The target is the bacterial UPF0434 protein Dret_0718.

Target sequence: MSINKELLDLLACPQCKGELEPTGAEDGLICHSCAVVYPVEDGIPVMLIDEAVSLSDWEAGKRRKHP

Starting antibody Fv, numbered sequentially along each chain: VH: QVQLVQSGAEVKKPGSSVKVSCKASGGSLSDSVVSWVRQAPGQGLEWMGWIIVNVDLANYAQKFQGRVIITADESSNTAYMELNSLKSEDTAVYYCAKRDLRRSYDSSGNPYRYFDIWGQGTMVTVSS VL: DIVLTQTPLSLPVSLGDQASISCRSSQSPLHDGDETSFHWYLQKPGQSPKLLIYKASNRASGVPDRFSGSGSGTDFTLKISRVEAEDLGVYFCSQSLDGGTITFGAGTKLELK

Predicted structure:
Amino acid sequence: MSINKELLDLLACPQCKGELEPTGAEDGLICHSCAVVYPVEDGIPVMLIDEAVSLSDWEAGKRRKHP
Amino acid sequence: QVQLVQSGAEVKKPGSSVKVSCKASGGSLSDSVVSWVRQAPGQGLEWMGWIIVNVDLANYAQKFQGRVIITADESSNTAYMELNSLKSEDTAVYYCAKRDLRRSYDSSGNPYRYFDIWGQGTMVTVSS
Amino acid sequence: DIVLTQTPLSLPVSLGDQASISCRSSQSPLHDGDETSFHWYLQKPGQSPKLLIYKASNRASGVPDRFSGSGSGTDFTLKISRVEAEDLGVYFCSQSLDGGTITFGAGTKLELK
Repeated sequence: MSINKELLDLLACPQCKGELEPTGAEDGLICHSCAVVYPVEDGIPVMLIDEAVSLSDWEAGKRRKHP
Repeated sequence: QVQLVQSGAEVKKPGSSVKVSCKASGGSLSDSVVSWVRQAPGQGLEWMGWIIVNVDLANYAQKFQGRVIITADESSNTAYMELNSLKSEDTAVYYCAKRDLRRSYDSSGNPYRYFDIWGQGTMVTVSS
Repeated sequence: DIVLTQTPLSLPVSLGDQASISCRSSQSPLHDGDETSFHWYLQKPGQSPKLLIYKASNRASGVPDRFSGSGSGTDFTLKISRVEAEDLGVYFCSQSLDGGTITFGAGTKLELK
């Protein structure tokens, strides 16, 4: 499930207000400054700081912060 | 526990606008996506759009793009839907519905994301 | 672009009957079809809709185990093992599409014979 590019251009990281980059599979939005990924589920970005997954965990295949 | 209470019924003339409110109590809208869905008399459900409240990002169904404005005010814990240039076919019950953005689970194993709450609906009648 | 077709549109039953409602998506999304984007709602007479089944097969909180959902790809089914009076109403399937847009089926009215 991907996010519309026009919507992406309107989003900023809820923590640092920096730009977001879609993951390769378009299932997340990367904030490089915060080193986290905000998941996209059902085409809706989960823009909550406490739901963000660290970039290293995401790259290791983890998709949730907790089980 | 969480409730969504919508503004009262409205009767409108063609060409006018309506703004329906949706106030949350017992919980905050800030961690939510709020959708607006309408139902014409005797008809099915039609999604109009949603807003991700904490980042103030709205997305609209193509049919309503340019006529609908969805907003939210975190300080009053209220979402709004404004529909402009009303026509008789806009006569419907308008619902707000919310879901938590959180993907995590409560202590009973139920995901927060899929505990949805609907308002009671607001009848908007458009007639001359 | 995606149309959800529910069958039947009206389902007359006696209490205690088994009921089955189908929902078919008209085309594949931009990705492979994903049952995680597919949900069922019940609207009882005079009430707002309520989520019944999420992600094709998961019962929402408080939904009795006589309700079950199944399916994948383009074809989804809701079953009620023994219909009770509180189950009467209109059932809607829904699907989330790319970009977060949502579509609903036309509804299936479950009603007494």

All structures and outcomes here are model predictions, not experimental measurements.

Within the binder, the heavy I52D and light L97F substitutions greatly decrease predicted affinity for the target. Heavy I52 rests against target I44 and P45, while light L97 only grazes target M1. The candidate cannot be placed reliably on the target. Burying a charge against nonpolar residues is a plausible cause, though the two substitutions are not separated. The starting Fv remains the working design.

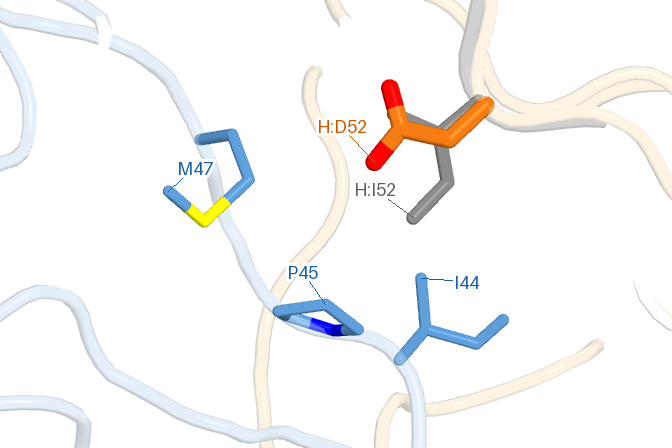
Heavy I52D overlaid on the earlier pose, with the old side chain gray, the new one orange, and target I44, P45 and M47 blue. The close-ups each come from a single predicted structure, whose polar contacts are dashed; a bond that most other predictions lack is treated as absent in the text.

The candidate with heavy R103E and light H31Q is predicted to bind more strongly. Heavy R103 forms a salt bridge with target E41 but lies near the positive target R64. Glutamate turns that repulsion into a salt bridge, although it sits near target E51. Light Q31 gives up the histidine's contacts with target M1, and heavy R113 gains a salt bridge to target E51. Charge matching with target R64 may explain the gain, but neither substitution is tested alone here. Both enter the working design.

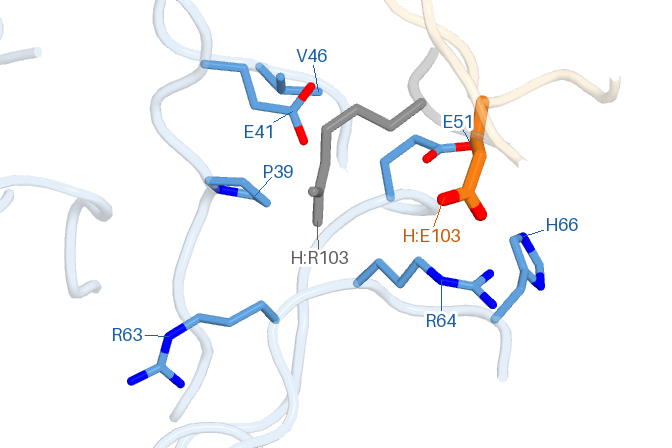
Heavy R103E among target E41, E51, R64 and H66.

Heavy Y112L with light D32S is predicted to be strongly unfavorable for binding. Neither original residue holds a steady contact with the target, yet the candidate has no dependable binding position. The contacts do not explain this loss, and the pair is dropped.

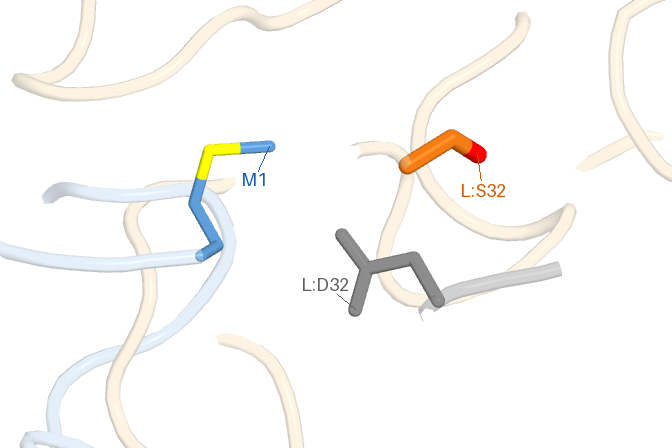
Light D32S overlaid on the earlier pose, with target M1.

If the binder takes on heavy I52L, its engagement with the target is expected to be enhanced. Leucine keeps the packing against target I44 and P45, with its branch one carbon farther from the backbone. CDR-H3 contacts also shift: heavy L101 gains a backbone hydrogen bond to target R64 and leaves target L48, while heavy R102 takes over from heavy R113 in bridging to target E51. The new shape may let the whole interface settle better. Heavy L52 is kept.

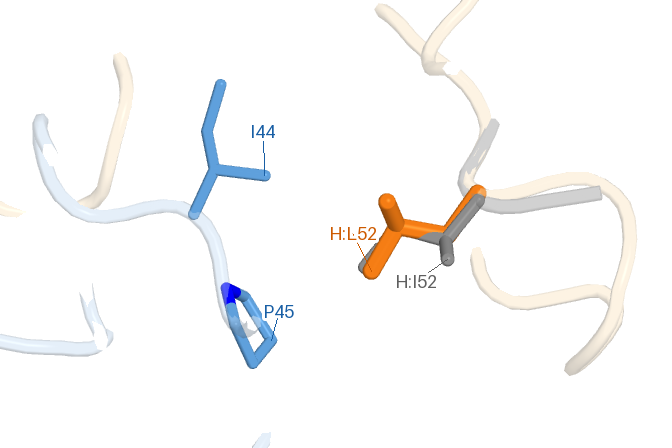
Heavy I52L beside target I44 and P45.

For heavy R99H with light G99S, the computed verdict is strongly detrimental. Heavy R99 brushes target D42 and I44, and light G99 shares a backbone hydrogen bond with target S2. After the substitutions, no convincing complex emerges. Histidine largely removes a positive charge near an acid, and serine restricts a backbone that may need glycine's freedom, so either could be responsible. Neither is retained.

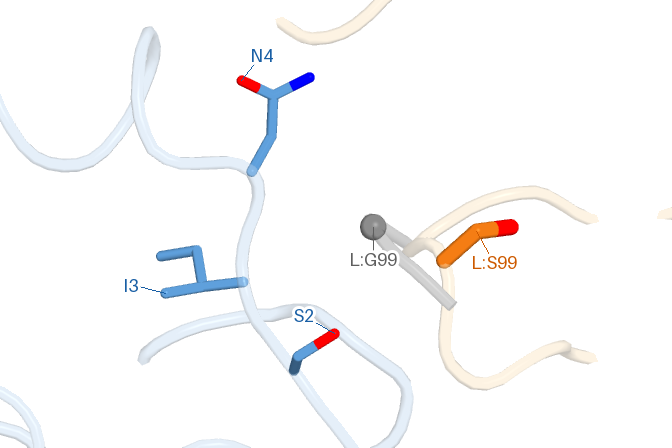
Light G99S near target S2, I3 and N4.

Per the model, binding after heavy E103R moves downward relative to the working design. Arginine recovers its salt bridge with target E41, but the bridge to target R64 gives way to like charges side by side, and heavy P111 loses target P67. Because light Q31 stays in place, this reversal isolates heavy position 103 and supports pairing an acid with target R64. Glutamate stays.

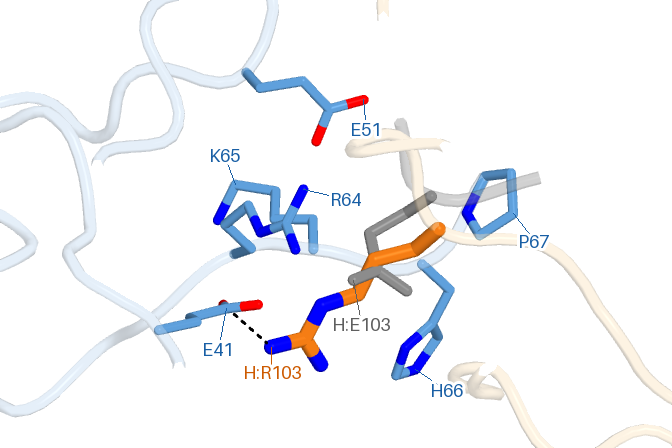
Heavy E103R with target E41, E51, R64 and P67.

The heavy R102L substitution sharply decreases the binder's modelled affinity for the target. The arginine lies against target L48 and forms salt bridges with target D50 and E51. With leucine, the model finds no trustworthy arrangement. Leucine could supply nonpolar packing but cannot pair with the acids, which suggests that the charge matters. The working design keeps heavy R102.

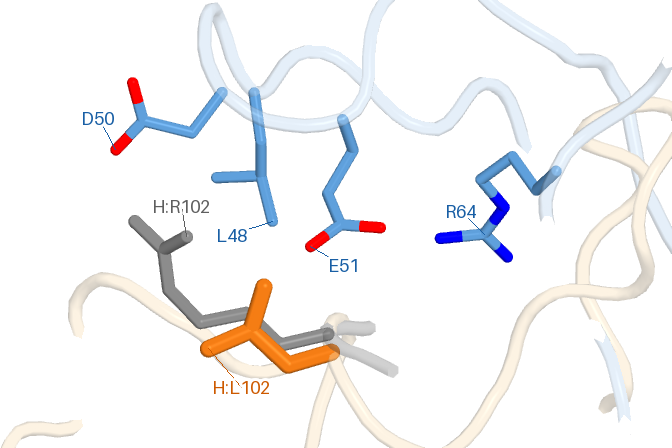
Heavy R102L overlaid on the earlier pose, near target L48, D50 and E51.

The heavy Y105F candidate is predicted to bind far less strongly. Tyrosine packs against target P67, whereas phenylalanine sits against target E41 and R64. Heavy P111 also loses target P67, and heavy R113 loses a salt bridge to target E41. Only a hydroxyl is removed, so that polar group may help position the ring and its loop at the target's C-terminal tail. Tyrosine is retained.

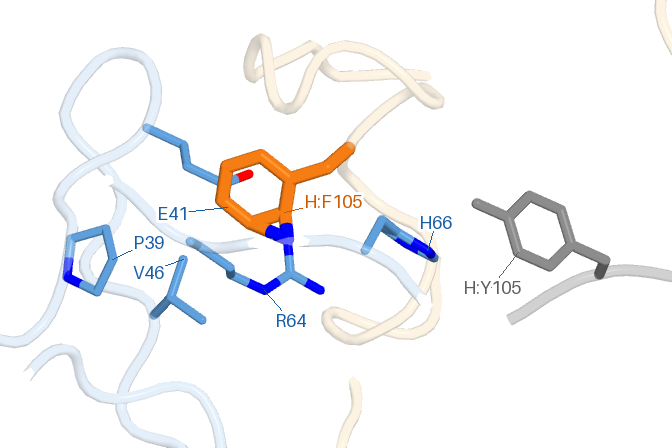
Heavy Y105F with the old binder overlaid on the new pose, near target E41, R64 and H66.

The combination of heavy L57I, heavy Y114R and light D32S is predicted to be favorable for binding. Heavy I57 keeps target L10 and L11 but releases target L7. Heavy R114 just reaches target D42, where tyrosine has no steady contact in the working design, and light position 32 remains unengaged. Light H39 gains a hydrogen bond to target D42, while heavy L52 loses target I44. Adding a base and removing an acid may suit this acidic part of the target, but credit cannot be divided. All three are carried forward.

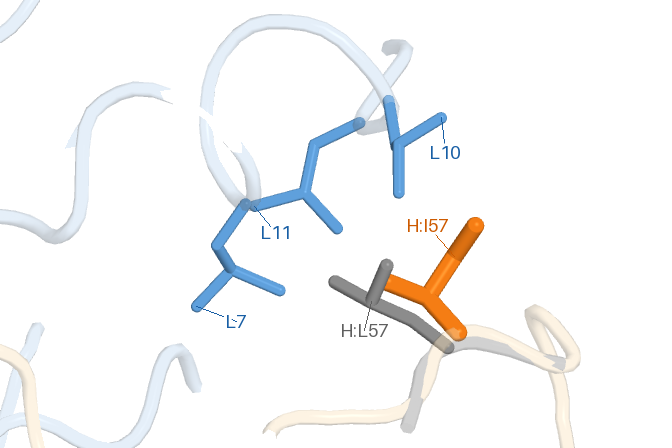
Heavy L57I beside target L7, L10 and L11.

With heavy L101V and light T36L, engagement with the target is expected to be severely impaired. The shorter valine keeps the backbone hydrogen bond to target R64 but packs against target L48 instead of V46. Light position 36 skims target D42 either way. Lost reach toward target V46, or a nonpolar group near an acid, could contribute, though these modest changes hardly account for so large a drop. Both are discarded.

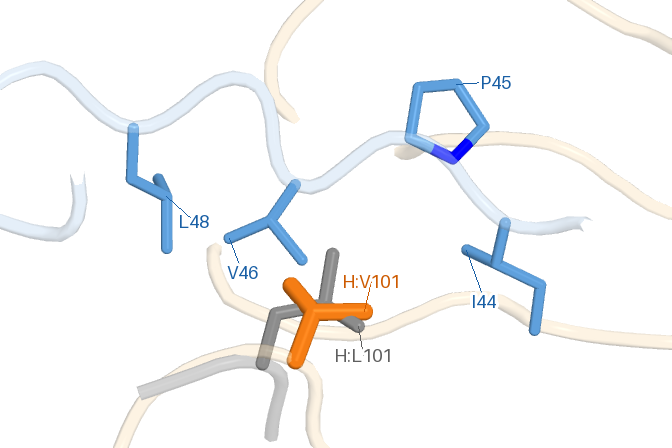
Heavy L101V near target I44, P45, V46 and L48.

The computed verdict on light L30I is inconsequential. Leucine has no lasting target contact, and isoleucine only brushes target M1 and S2. Exchanging similar side chains at the rim seems to matter little, and the working design is unchanged.

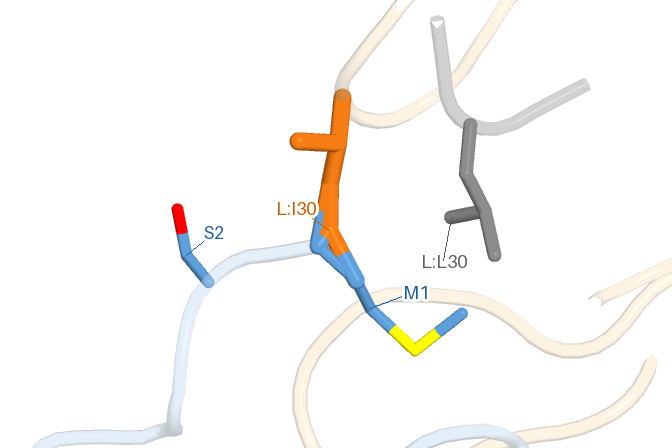
Light L30I with target M1 and S2.

Modelled binding after light S96T, L97S and G100I moves downward from the working design. Light T96 adds hydrogen bonds to target D42 but loses the serine's packing against target M1. Light S97 loses a faint contact with that methionine, and light I100 meets target N4, where glycine only grazes target G43. The new contacts may not repay lost packing or reduced flexibility in CDR-L3. None of the three is kept.

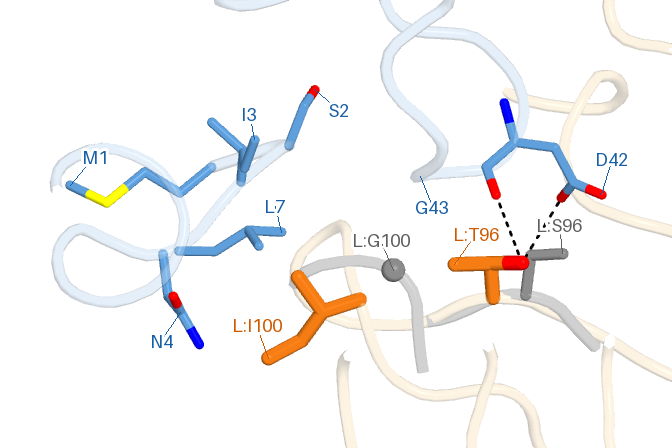
Light S96T and G100I near target M1, N4, D42 and G43.

Within the binder, light S37H does not appreciably alter predicted affinity. Serine makes only slight contact with target D42, while histidine hydrogen bonds to it and packs against it and target M1. The cost of burying a larger polar group may cancel these additions. Serine remains.

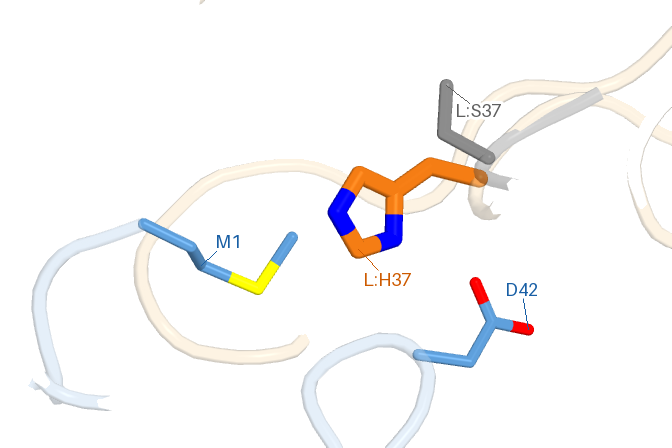
Light S37H beside target M1 and D42.

The candidate with heavy V55Y and Y105Q is expected to bind less strongly. Heavy Y55 keeps the valine's contact with target M47, adds target L11 and hydrogen bonds to the backbone of target A12. However, heavy I57 loses target L11, heavy Q105 gives up faint contacts with target R64 and K65, and heavy R102 loses its salt bridge to target E51. The larger ring may displace its neighbour, or the other ring may be missed. The pair is set aside.

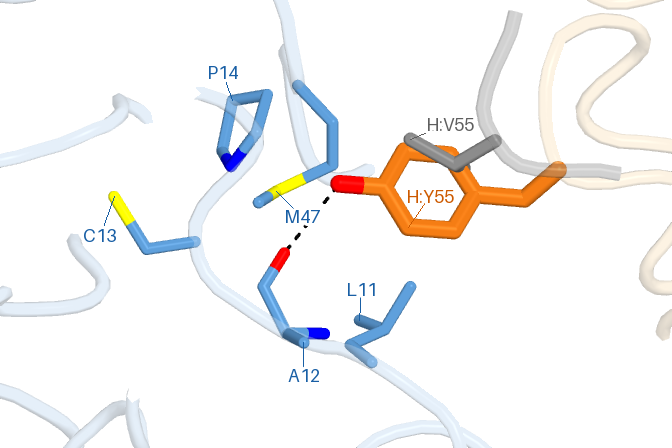
Heavy V55Y near target L11, A12 and M47.

Heavy N54L is expected to be highly unfavorable for binding. The asparagine hydrogen bonds to the backbone of target M47, and with leucine the binder's placement becomes uncertain. Leucine is similar in size but lacks the amide, so that bond probably helps anchor CDR-H2. Asparagine stays.

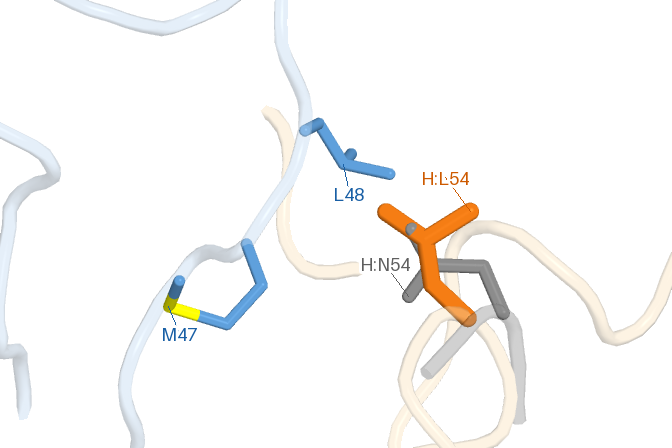
Heavy N54L overlaid on the earlier pose, beside target M47 and L48.

If the binder takes on heavy Y112L and light L97G, its engagement is predicted to be enhanced. Heavy position 112 has no steady target contact before or after, and light position 97 still only skims target M1. Light S37 now packs against target D42 and hydrogen bonds to it, which suggests an indirect adjustment of the loops. Both substitutions are adopted. Heavy Y112L and light D32S, damaging as an earlier pair, now coexist, so their effect appears to depend on the surrounding sequence.

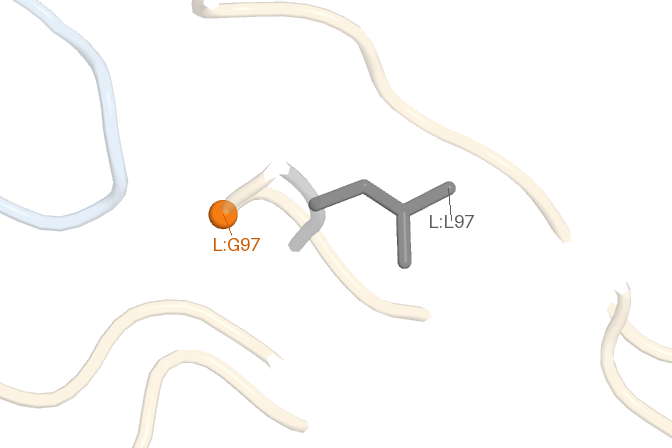
Light L97G, with no target residue close enough to be drawn.

This last candidate is the best overall and is predicted to bind far better than the start. It carries heavy I52L, L57I, R103E, Y112L and Y114R, with light H31Q, D32S and L97G.

Final design: VH: QVQLVQSGAEVKKPGSSVKVSCKASGGSLSDSVVSWVRQAPGQGLEWMGWILVNVDIANYAQKFQGRVIITADESSNTAYMELNSLKSEDTAVYYCAKRDLRESYDSSGNPLRRFDIWGQGTMVTVSS VL: DIVLTQTPLSLPVSLGDQASISCRSSQSPLQSGDETSFHWYLQKPGQSPKLLIYKASNRASGVPDRFSGSGSGTDFTLKISRVEAEDLGVYFCSQSGDGGTITFGAGTKLELK

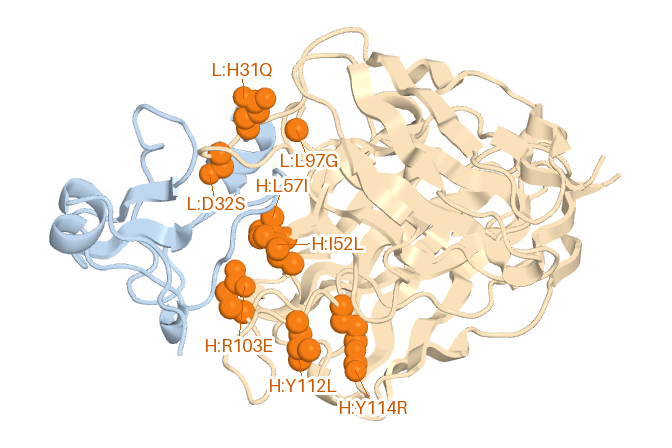
The final complex, with the target pale blue, the binder pale orange, and side chains that differ from the start as orange spheres.

The predictions favor a nonpolar surface around CDR-H2. Heavy V33, W50 and L52 cover target I44 and P45, heavy V55 meets target M47, and heavy I57 meets target L10 and L11. Leucine is preferred to isoleucine at heavy 52, while heavy 54 should keep its amide for the backbone of target M47.

In CDR-H3, they favor charges matched locally: heavy R99 against target D42, heavy R102 against target D50 and E51, and heavy E103 against target R64. Tyrosine is preferred at heavy 105, which in the final model hydrogen bonds to target K65 and H66 and packs against target P67. On the light chain, small polar S37 and S96 suffice at target D42, and G99 and G100 offer backbone hydrogen bonds to target N4 and S2.

The predictions argue most directly against leucine at heavy 54 or 102, arginine at heavy 103 and phenylalanine at heavy 105. An acid at heavy 52, a shorter side chain at heavy 101 and replacement of heavy R99 or light G99 or G100 also look risky, though each is tested only in combination. Extra contacts alone do not ensure better predicted binding.